The most distinctive residue of this site was an arginine near the middle of a surface helix on the target, with a glutamate one helical turn to either side. A binder had to satisfy that positive charge and its acidic neighbours while also covering a patch of small, greasy alanines close by. The target was dihydroneopterin aldolase from Actinomycetota, an enzyme of folate biosynthesis, and the binder was an antibody Fv made of a VH and a VL chain. Every structure here was computed, and every verdict on binding came from a predicted interface score, not from an experiment.

Target: MRAPRHRGRRPHRRHAGRGVPPLPPPRGASLARAGRTRHAFARATPAEGGTVSTSRLFLSGIRARGRHGVNPEEKEREQEFVVDLDVEVEVDGDDISSTVDYRTVAETARRAVAEGSYELLETLARAVADAVAALPRVARATAVVHKPRAAGSLGIEGVAAASSSGDDEGR
Starting design, VH and VL: VH: EVQLVESGGGLVQPGGSLRLSCAASGFTISSSYMHWVRQAPGKGLEWVASINVFEGSTYYADSVKGRFTISADTSKNTAYLQMNSLRAEDTAVYYCARLPGLGGHIVDDYWGQGTLVTVSS VL: DIQMTQSPSSLSASVGDRVTITCRASQSVGPYLAWYQQKPGKAPKLLIYSASNLQSGVPSRFSGSRSGTDFTLTISSLQPEDFATYYCQQVLIVDSYTFGQGTKVEIK

Predicted starting complex, target first:
């Protein structure tokens, strides 16, 4: 029962070809509801016709608490952060063992916020993306981390940083 | 100084129940993940259960799912493990712990001294 | 359900020896693996977090490394206080915080 895997993962290909300069890429859970986790948008677009296809999950409004910031009080006291995730997942047919549990994804993001301490919001966003991208069947994760307390104190509506991790994170 | 102190262990017959407590001092559990880890005599460590005290999410090893319930009372800064339908294979020292997570700069573990649970006729 | 296969189950070594203990995860856990030391009658103590980061207060003779799903704990020059049992634990997957079976390091 354990964790079937899978599969050969299809990397985005960079085929051989070397005398020409490369173009720049473009560029068990008994999970409590997070209260604001949206339904996953699992719309697979099978690109390669192989044994693995991909789809996207969007999780919005994941609330978490952590100690992040440059100020000493931010390193000692928790504050609330809000995380949005755009997660590219590998799906292998209609097998329950190939599905990604969006509750596990949300909890992983909450843990990355709760269990670390970083000075820069973008470093926190990277840590969240890295942790989510490490989960089974996750090919890539983009995390947008909002810091509502900073937004209020600056007199603006939002302060956030984004980071991606996983395959093709540099696109 | 951070301390975790377990209590509530003892001798119990198969099918019986016990409630373990883990009293924390030196930090506030309301913002922590708390864990129970057990070790049968002469054996290795086995993760049992975890709680995200802030959100209330709970997680269990398959061997205890449906029989054990982890909980927390933030007003007493205490985590609990309710153990029902106990079996001989549940005999172990039970540790409560704050374990390293996915963390960056702050990764401190804390373990209690352990409390012995013996399930025997 | 993630299995952590630790080897060897025991080893004998002398003070000054280099000791290497391995742990293999049954699936990827990224770098999210911890190493612990446990002495008889005591709770475990964290040595290494995130595969390779040394916990505060742990001597520099301890180090950790990762290659894919294979993780290694190394003690560069074994000291008398290092005779203990060592455990790995994956900490990425929330419903399977699985430990390895342990490696007992004994005096030769």
């Amino acid at each position: 029962m354990r964790a079937p895997r899978h599969r050969g993962r299809r990397p985005h290909r960079r085929h051989a070809g070397r005398g020409v300069p490369p173009l720049p890429p473009p560029r068990g859970a008994s999970l409590a509801r997070a209260g604001r986790t949206r339904h996953a948008f699992a719309r697979a677009t099978p690109a390669e016709g192989g044994t693995v296809s991909t789809s996207r999950l969007f999780l919005s409004g994941i609330r978490a608490r952590g100690r992040h910031g440059v100020n000493p009080e931010e390193k000692e006291r928790e504050q609330e952060f809000v995380v949005d995730l755009d997660v590219e997942v590998e799906v292998d047919g209609d097998d329950i063992s190939s599905t990604v549990d969006y509750r596990t994804v949300a909890e992983t993001a909450r843990r990355a916020v709760a269990e670390g301490s970083y000075e820069l919001l973008e470093t926190l966003a990277r840590a969240v993306a890295d942790a989510v991208a490490a989960l089974p069947r996750v090919a890539r994760a983009t995390a947008v981390v909002h810091k509502p307390r900073a937004a209020g104190s600056l007199g603006i509506e939002g302060v956030a940083a984004a980071s991606s991790s996983g395959d093709d994170e540099g696109r | 100084e951070v301390q975790l102190v377990e209590s509530g262990g003892g001798l119990v017959q198969p099918g019986g129940s016990l409630r373990l407590s883990c009293a924390a001092s030196g930090f506030t559990i309301s913002s922590s993940y708390m864990h129970w880890v057990r070790q049968a005599p002469g054996k290795g460590l086995e993760w049992v259960a975890s709680i995200n005290v802030f959100e209330g999410s709970t997680y269990y090893a398959d061997s205890v799912k449906g029989r054990f319930t982890i909980s927390a009372d933030t007003s007493k800064n205490t985590a609990y493990l309710q153990m029902n339908s106990l079996r001989a294979e549940d005999t172990a020292v039970y540790y409560c712990a704050r374990l390293p997570g996915l963390g960056g700069h702050i990764v401190d573990d804390y373990w209690g001294q352990g409390t012995l649970v013996t399930v025997s006729s | 359900d993630i299995q952590m296969t630790q080897s060897p189950s025991s080893l004998s070594a002398s003070v000054g020896d280099r000791v290497t203990i391995t742990c293999r995860a049954s699936q990827s856990v990224g770098p999210y693996l911890a190493w612990y030391q446990q002495k008889p009658g005591k709770a475990p103590k964290l040595l290494i977090y995130s595969a390779s980061n040394l916990q505060s207060g742990v001597p520099s003779r301890f180090s950790g490394s990762r290659s894919g799903t294979d993780f290694t704990l190394t003690i560069s020059s074994l000291q008398p206080e290092d005779f203990a049992t060592y455990y790995c634990q994956q900490v990425l997957i929330v419903d399977s915080y699985t430990f390895g079976q342990g490696t007992k390091v004994e005096i030769k």

Numbering ran sequentially along each chain, not by an antibody scheme. Binder residues carry a VH or VL label; residues without one belong to the target. The central arginine was Arg111, and its acidic neighbours were Glu107 and Glu115. In the starting model VH Tyr33, VH Asn52 and VH Tyr59 hydrogen-bonded to Glu107, VL Tyr97 hydrogen-bonded to Arg111, and VL Tyr32 lay against Ala131 and Ala134.

The first round tested glycine in place of VH His105, in CDR-H3. Relative to the working design, this mutation made the antibody a better predicted binder of the target. The histidine had hydrogen-bonded to the backbone of Ser117 and packed against Ser117 and Tyr118; the glycine made only faint contact with Ser117. The contacts alone do not explain the gain, since they were mostly lost. The glycine was carried forward.

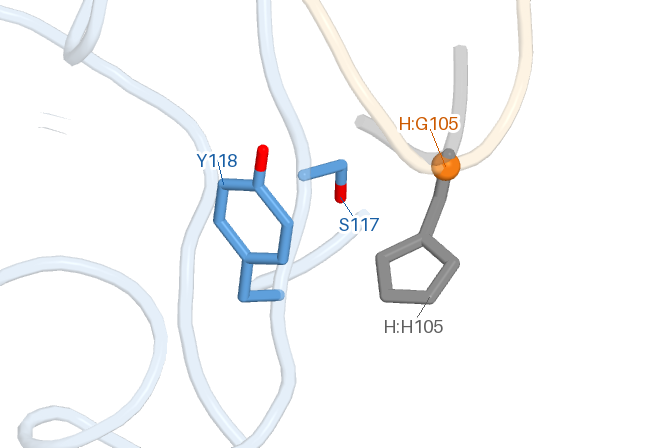
Glycine in place of VH His105, with the old side chain in gray, the new residue in orange and target residues Ser117 and Tyr118 in blue. Throughout, dashed lines are the polar contacts of just the one model drawn; only those that persist from model to model count as bonds in the text.

The next round placed tryptophan in place of VH Phe54, in CDR-H2. This mutant was predicted to bind the target just as the working design did. Phenylalanine had packed on Arg65, and tryptophan reached Arg63 and Ala64 as well. Both side chains are large and aromatic, which may be why the exchange made little difference. The working design kept its phenylalanine.

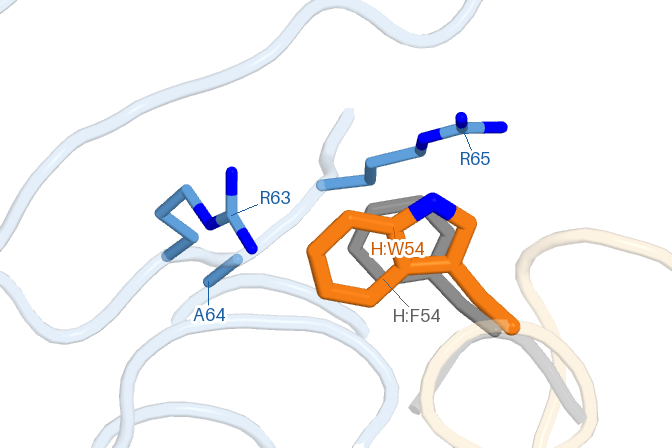
Tryptophan in place of VH Phe54 near Arg63, Ala64 and Arg65, with the old binder laid onto the new pose.

Then came leucine in place of VL Ile93, in CDR-L3. The annotation for this mutation would read: probably a neutral change, by prediction. Both residues packed on Pro136. They are isomers, equal in size and greasiness, so a similar result was unsurprising. The isoleucine stayed.

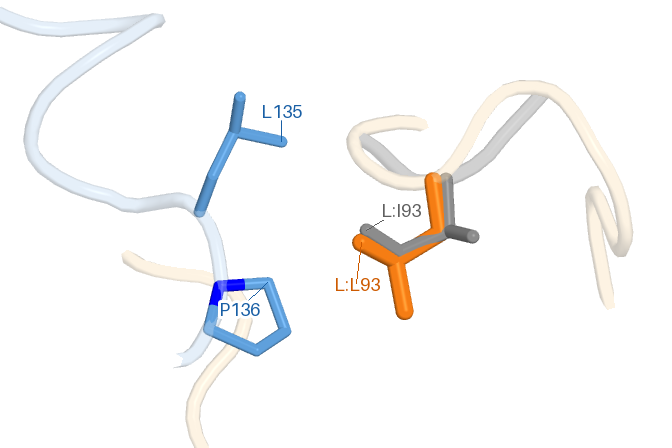
Leucine in place of VL Ile93, shown with Leu135 and Pro136.

The following round put proline in place of VH Gly103, in CDR-H3. Relative to the working design, this made the antibody a poorer predicted binder. The glycine had only brushed Glu115, Gly116 and Tyr118, whereas the proline's backbone hydrogen-bonded to Tyr118 and the whole pose shifted. Proline is far more rigid than glycine, so the loop may have lost a shape it needed. The mutation was dropped.

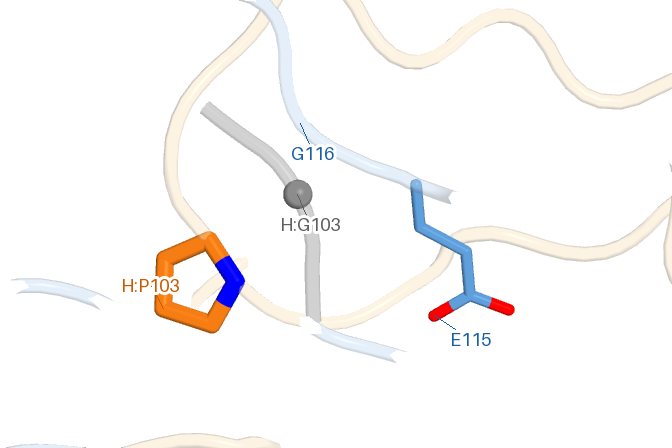
Proline in place of VH Gly103, shown with Glu115 and Gly116.

Two mutations came together next: leucine in place of VH Ser32, in CDR-H1, and aspartate in place of VH Ile106, in CDR-H3. The double mutant was predicted to bind the target about as well as the working design. Neither original residue had a steady contact in that model, and the replacements only grazed Arg67 and Ser117 respectively. With so little touching the target before or after, a flat result was plausible. Neither was kept.

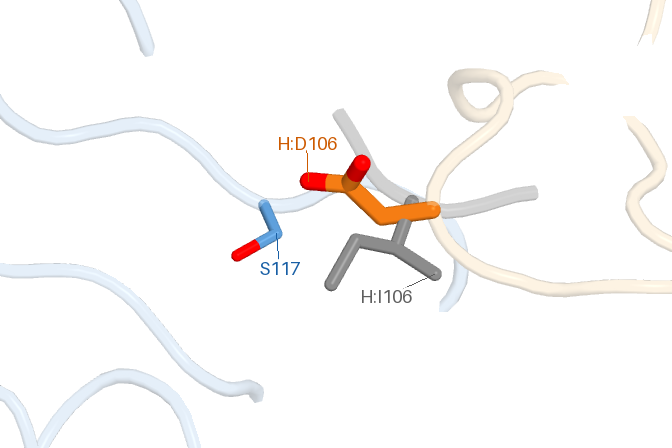
Aspartate in place of VH Ile106 near Ser117, with the old binder laid onto the new pose.

Another pair followed: phenylalanine in place of VH Leu102, in CDR-H3, and alanine in place of VL Ser28, in CDR-L1. The annotation here would read: probably a worse binder, by prediction. VH Leu102 had packed on Arg111 and Ala112 while its backbone hydrogen-bonded to Glu115. Phenylalanine touched more residues, adding Thr108 and Ala131, but that backbone bond was gone. Its greater bulk may have cost the loop its fit. Position 28 of VL barely met Ala134 either way. The pair was set aside.

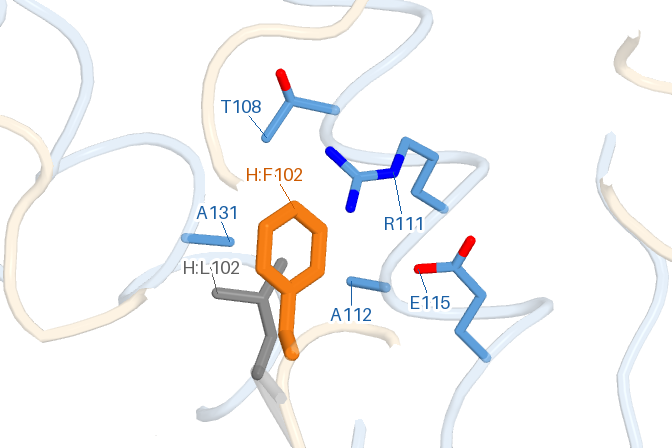
Phenylalanine in place of VH Leu102, shown with Thr108, Arg111, Ala112, Glu115 and Ala131.

Tryptophan in place of VH Phe54 then returned, this time with isoleucine in place of VL Val94, in CDR-L3. Relative to the working design, the pair made the antibody a better predicted binder. Tryptophan again spread over Arg63, Ala64 and Arg65, isoleucine kept valine's packing on Arg111, and VH Ile106 now packed on Ser117. Because the tryptophan alone had been neutral, the gain probably depended on the isoleucine, whose extra carbon adds greasy surface, or on the two acting together. Both entered the working design.

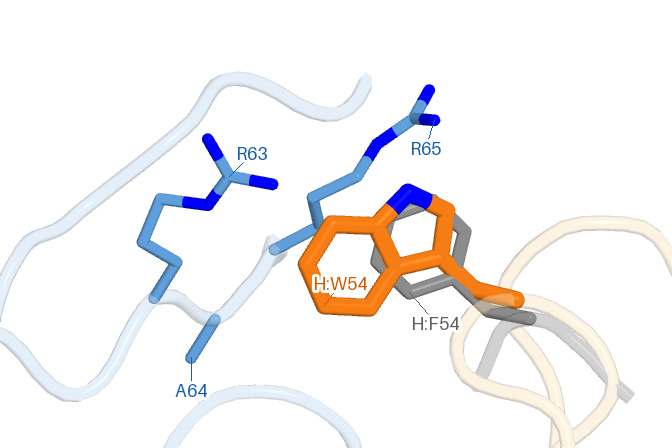
Tryptophan in place of VH Phe54, shown with Arg63, Ala64 and Arg65.

The next round combined aspartate in place of VH Glu55, in CDR-H2, with alanine in place of VL Ser28. This mutant was predicted to bind the target just as the working design did. The glutamate had packed on Arg110 despite lying near the like-charged Glu107; the aspartate formed a salt bridge with Arg110 and stayed close to Glu107. The pose shifted, and VH Asn52 and VH Ser57 lost their hydrogen bonds to Glu107. Keeping the negative charge beside Arg110 may have balanced those losses. Neither mutation was adopted.

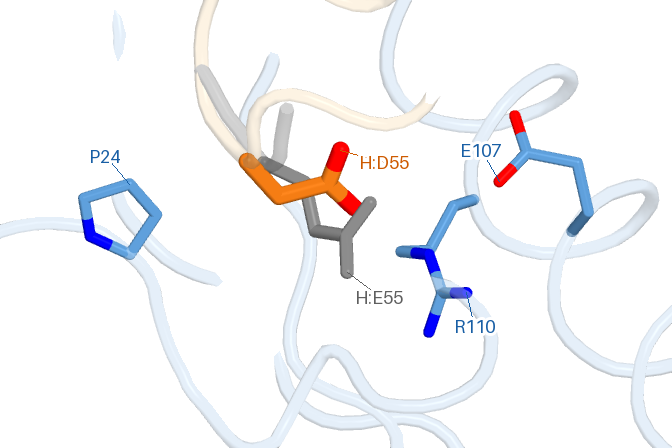
Aspartate in place of VH Glu55, shown with Pro24, Glu107 and Arg110, with the old binder laid onto the new pose.

Phenylalanine in place of VH Tyr33, in CDR-H1, was next joined by proline in place of VH Leu102. The annotation would read: probably a much worse binder, by prediction. The tyrosine had hydrogen-bonded to Glu107 and packed on Glu107, Arg111, Ala114 and Glu115. Phenylalanine lacks the hydroxyl, so that bond went, along with the packing on Ala114 and Glu115. The proline also lost the backbone hydrogen bond to Glu115, so the blame cannot be divided. The working design stood.

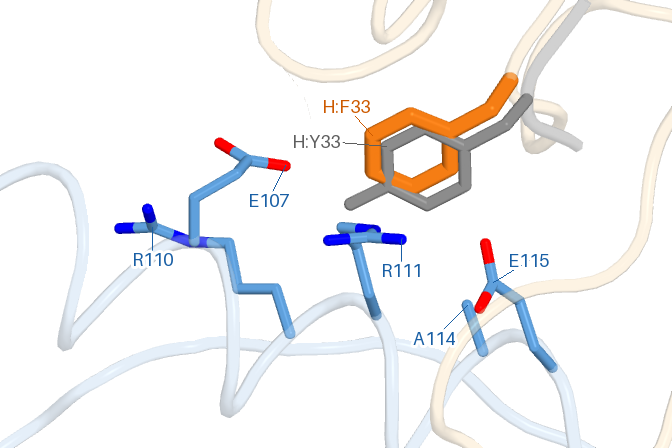
Phenylalanine in place of VH Tyr33, shown with Glu107, Arg110, Arg111, Ala114 and Glu115.

Methionine in place of VH Ile106 was then paired with valine in place of VL Leu92, in CDR-L3. Relative to the working design, the two made the antibody a poorer predicted binder. Methionine still packed on Ser117 and added Gly116. Valine kept the backbone hydrogen bond to Arg111 but lost the leucine's packing on Ala134 and Leu135, as might be expected of a shorter side chain. The pose also shifted, so the cause remained uncertain. Neither was retained.

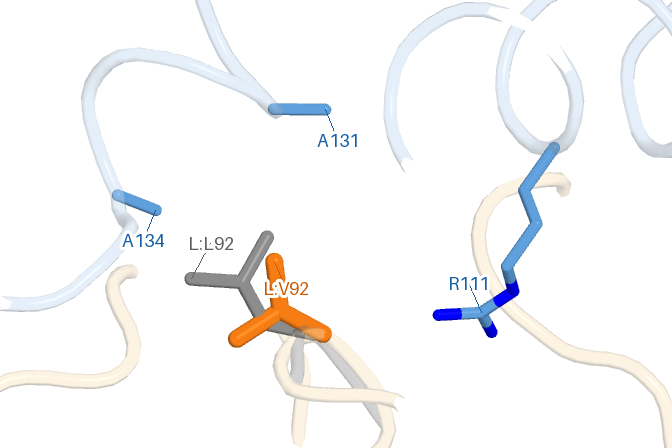
Valine in place of VL Leu92, shown with Arg111, Ala131 and Ala134, with the old binder laid onto the new pose.

Two mutations in CDR-L1 came next: aspartate in place of VL Gly30 and arginine in place of VL Tyr32. The double mutant was predicted to bind the target far less avidly than the working design. VL Tyr32 had hydrogen-bonded to the backbone of Ala131 and packed on Ala131 and Ala134, while VL Gly30 only skimmed Ala134. The model could not place the mutant reliably, so no new contacts can be read. Charged side chains probably suit an alanine surface poorly. The original pair remained.

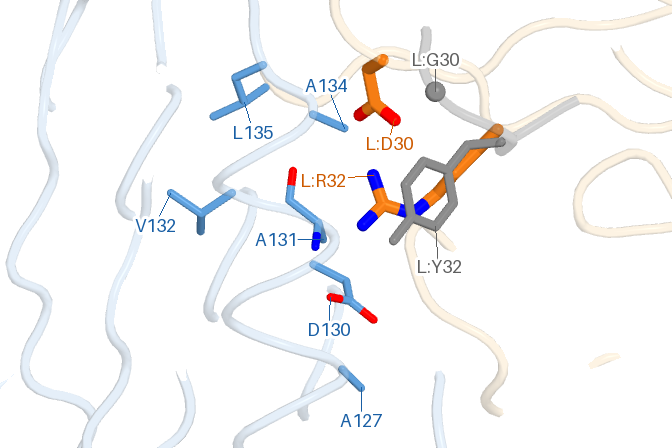
Arginine in place of VL Tyr32 and aspartate in place of VL Gly30, laid onto the earlier design's pose near Ala127, Asp130, Ala131, Val132, Ala134 and Leu135.

Asparagine in place of VH Tyr33 was then combined with aspartate in place of VH Leu102. The annotation would read: probably a far worse binder, by prediction. These mutations replaced the aromatic ring over Glu107 and Arg111 and the greasy side chain on Arg111 and Ala112. Again the modelled placement was too uncertain to interpret. Smaller, polar side chains likely gave up much of that packing, though the two effects were not separated. Both were discarded.

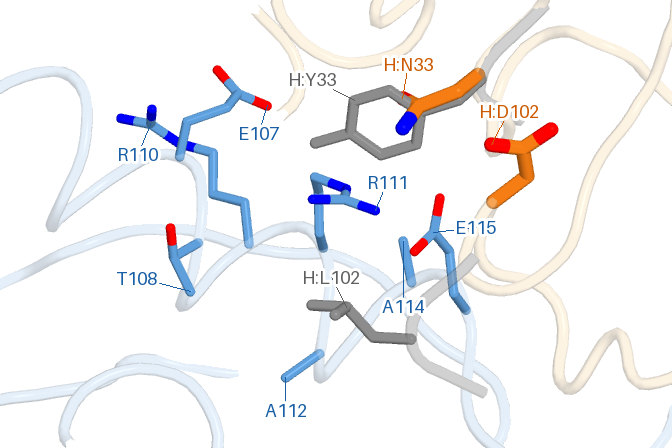
Asparagine in place of VH Tyr33 and aspartate in place of VH Leu102, laid onto the earlier design's pose near Glu107, Thr108, Arg110, Arg111, Ala112, Ala114 and Glu115.

In CDR-L3, histidine in place of VL Leu92 was tried with phenylalanine in place of VL Ile94. Relative to the working design, they made the antibody a much poorer predicted binder. Histidine still packed on Ala134 and Leu135 and hydrogen-bonded to the backbone of Ala131, but the backbone bond from position 92 to Arg111 disappeared. Phenylalanine packed on Glu107 as well as Arg111. The pose moved, perhaps because the bulkier ring at 94 did not fit. The working design was unchanged.

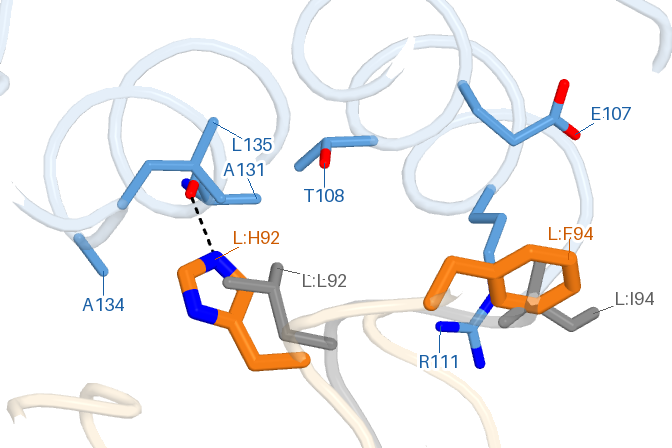
Histidine in place of VL Leu92 and phenylalanine in place of VL Ile94, shown with Glu107, Thr108, Arg111, Ala131, Ala134 and Leu135.

Glycine in place of VH Leu102 was next tested alongside lysine in place of VL Asp95, in CDR-L3. This mutant was predicted to bind the target far less avidly than the working design. VL Asp95 had only lightly met Thr104, whereas VH Leu102 was in close contact with Arg111 and Ala112. Glycine has no side chain to pack there, a likely contributor, but the mutant's pose was unreliable and the lysine was never tested separately. Both were rejected.

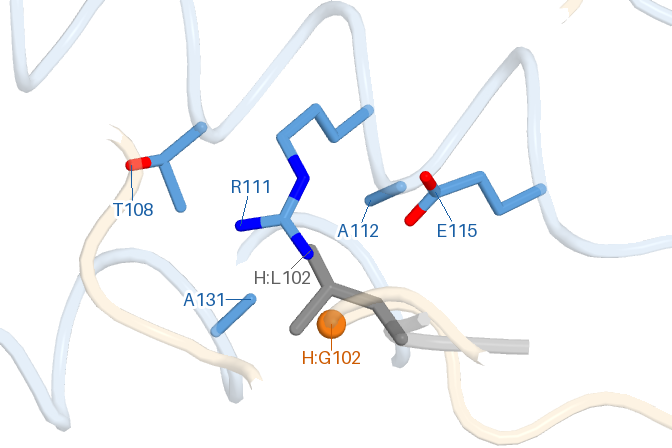
Glycine in place of VH Leu102, laid onto the earlier design's pose near Thr108, Arg111, Ala112, Glu115 and Ala131.

Leucine in place of VH Ser32 came back, now with glycine in place of VH Asn52, in CDR-H2. The annotation would read: probably a better binder, by prediction. The leucine made light contact with Arg67 and Ala114, and the glycine gave up the asparagine's hydrogen bond to Glu107. The pose shifted, VH Ser30 gained a hydrogen bond to Glu78, and VH Trp54 lost its packing on Ala64. The new bond may have helped, but these contacts explain the gain only in part. Both mutations joined the working design.

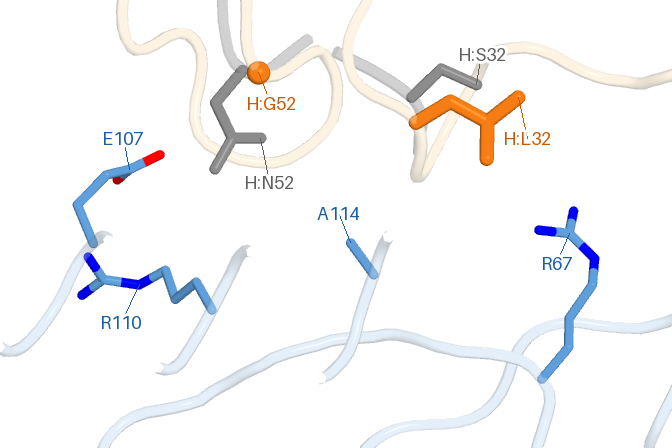
Glycine in place of VH Asn52 and leucine in place of VH Ser32, shown with Arg67, Glu107, Arg110 and Ala114.

The next round joined lysine in place of VH Ser57, in CDR-H2, to histidine in place of VH Gly103. Relative to the working design, the pair made the antibody a far poorer predicted binder. VH Ser57 had hydrogen-bonded to Glu107, but the lysine found no steady partner despite its opposite charge. Histidine hydrogen-bonded to Tyr118 and packed on it, while VH Glu55 lost its packing on Arg110. Bulk at the glycine position may have disturbed the loop, though the mutations were not separated. Neither was accepted.

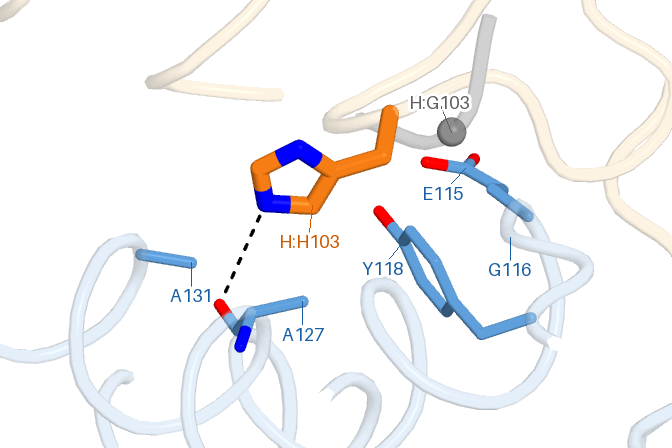
Histidine in place of VH Gly103, shown with Glu115, Gly116, Tyr118, Ala127 and Ala131, with the old binder laid onto the new pose.

That left the design from the preceding round as the overall best, predicted to bind far better than the start. It carried VH Leu32, Gly52, Trp54 and Gly105, and VL Ile94.

Final design, VH and VL: VH: EVQLVESGGGLVQPGGSLRLSCAASGFTISSLYMHWVRQAPGKGLEWVASIGVWEGSTYYADSVKGRFTISADTSKNTAYLQMNSLRAEDTAVYYCARLPGLGGGIVDDYWGQGTLVTVSS VL: DIQMTQSPSSLSASVGDRVTITCRASQSVGPYLAWYQQKPGKAPKLLIYSASNLQSGVPSRFSGSRSGTDFTLTISSLQPEDFATYYCQQVLIIDSYTFGQGTKVEIK

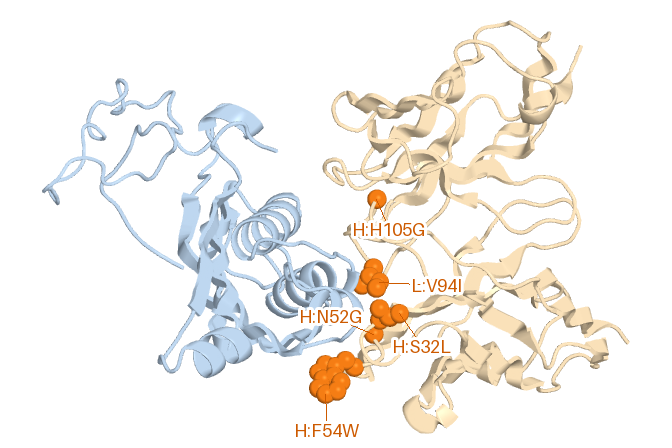
The whole final complex, with the target in pale blue, the binder in pale orange and the side chains that differ from the start as orange spheres.

Taken together, the predictions favored a binder built around the helix bearing Arg111. VH position 33 appeared to want tyrosine, whose ring packed on Glu107 and Arg111 and whose hydroxyl allowed a hydrogen bond to Glu107. VH position 102 favored leucine: phenylalanine, proline, aspartate and glycine all appeared in losing designs, though always beside another mutation. On the light chain, tyrosine at 32 and leucine at 92 suited the greasy patch around Ala131, Ala134 and Leu135, and isoleucine at 94 looked a good match for Arg111, with phenylalanine there suspect. These light-chain lessons also came from paired mutations.

Other positions were more forgiving. VH 54 accepted either large aromatic near Arg65, VH 55 accepted either acid beside Arg110, and VL 93 accepted either greasy isomer on Pro136. VH 103 was best left as glycine, since proline alone was predicted to weaken binding and histidine featured in a much poorer pair. The hydrogen bonds from VH His105 and VH Asn52 proved dispensable in the models, a reminder that counting bonds is not enough. The predictions advised against charge on the alanine patch, bulk or stiffness at VH 103, and any trade of the central tyrosine or leucine for a small polar residue.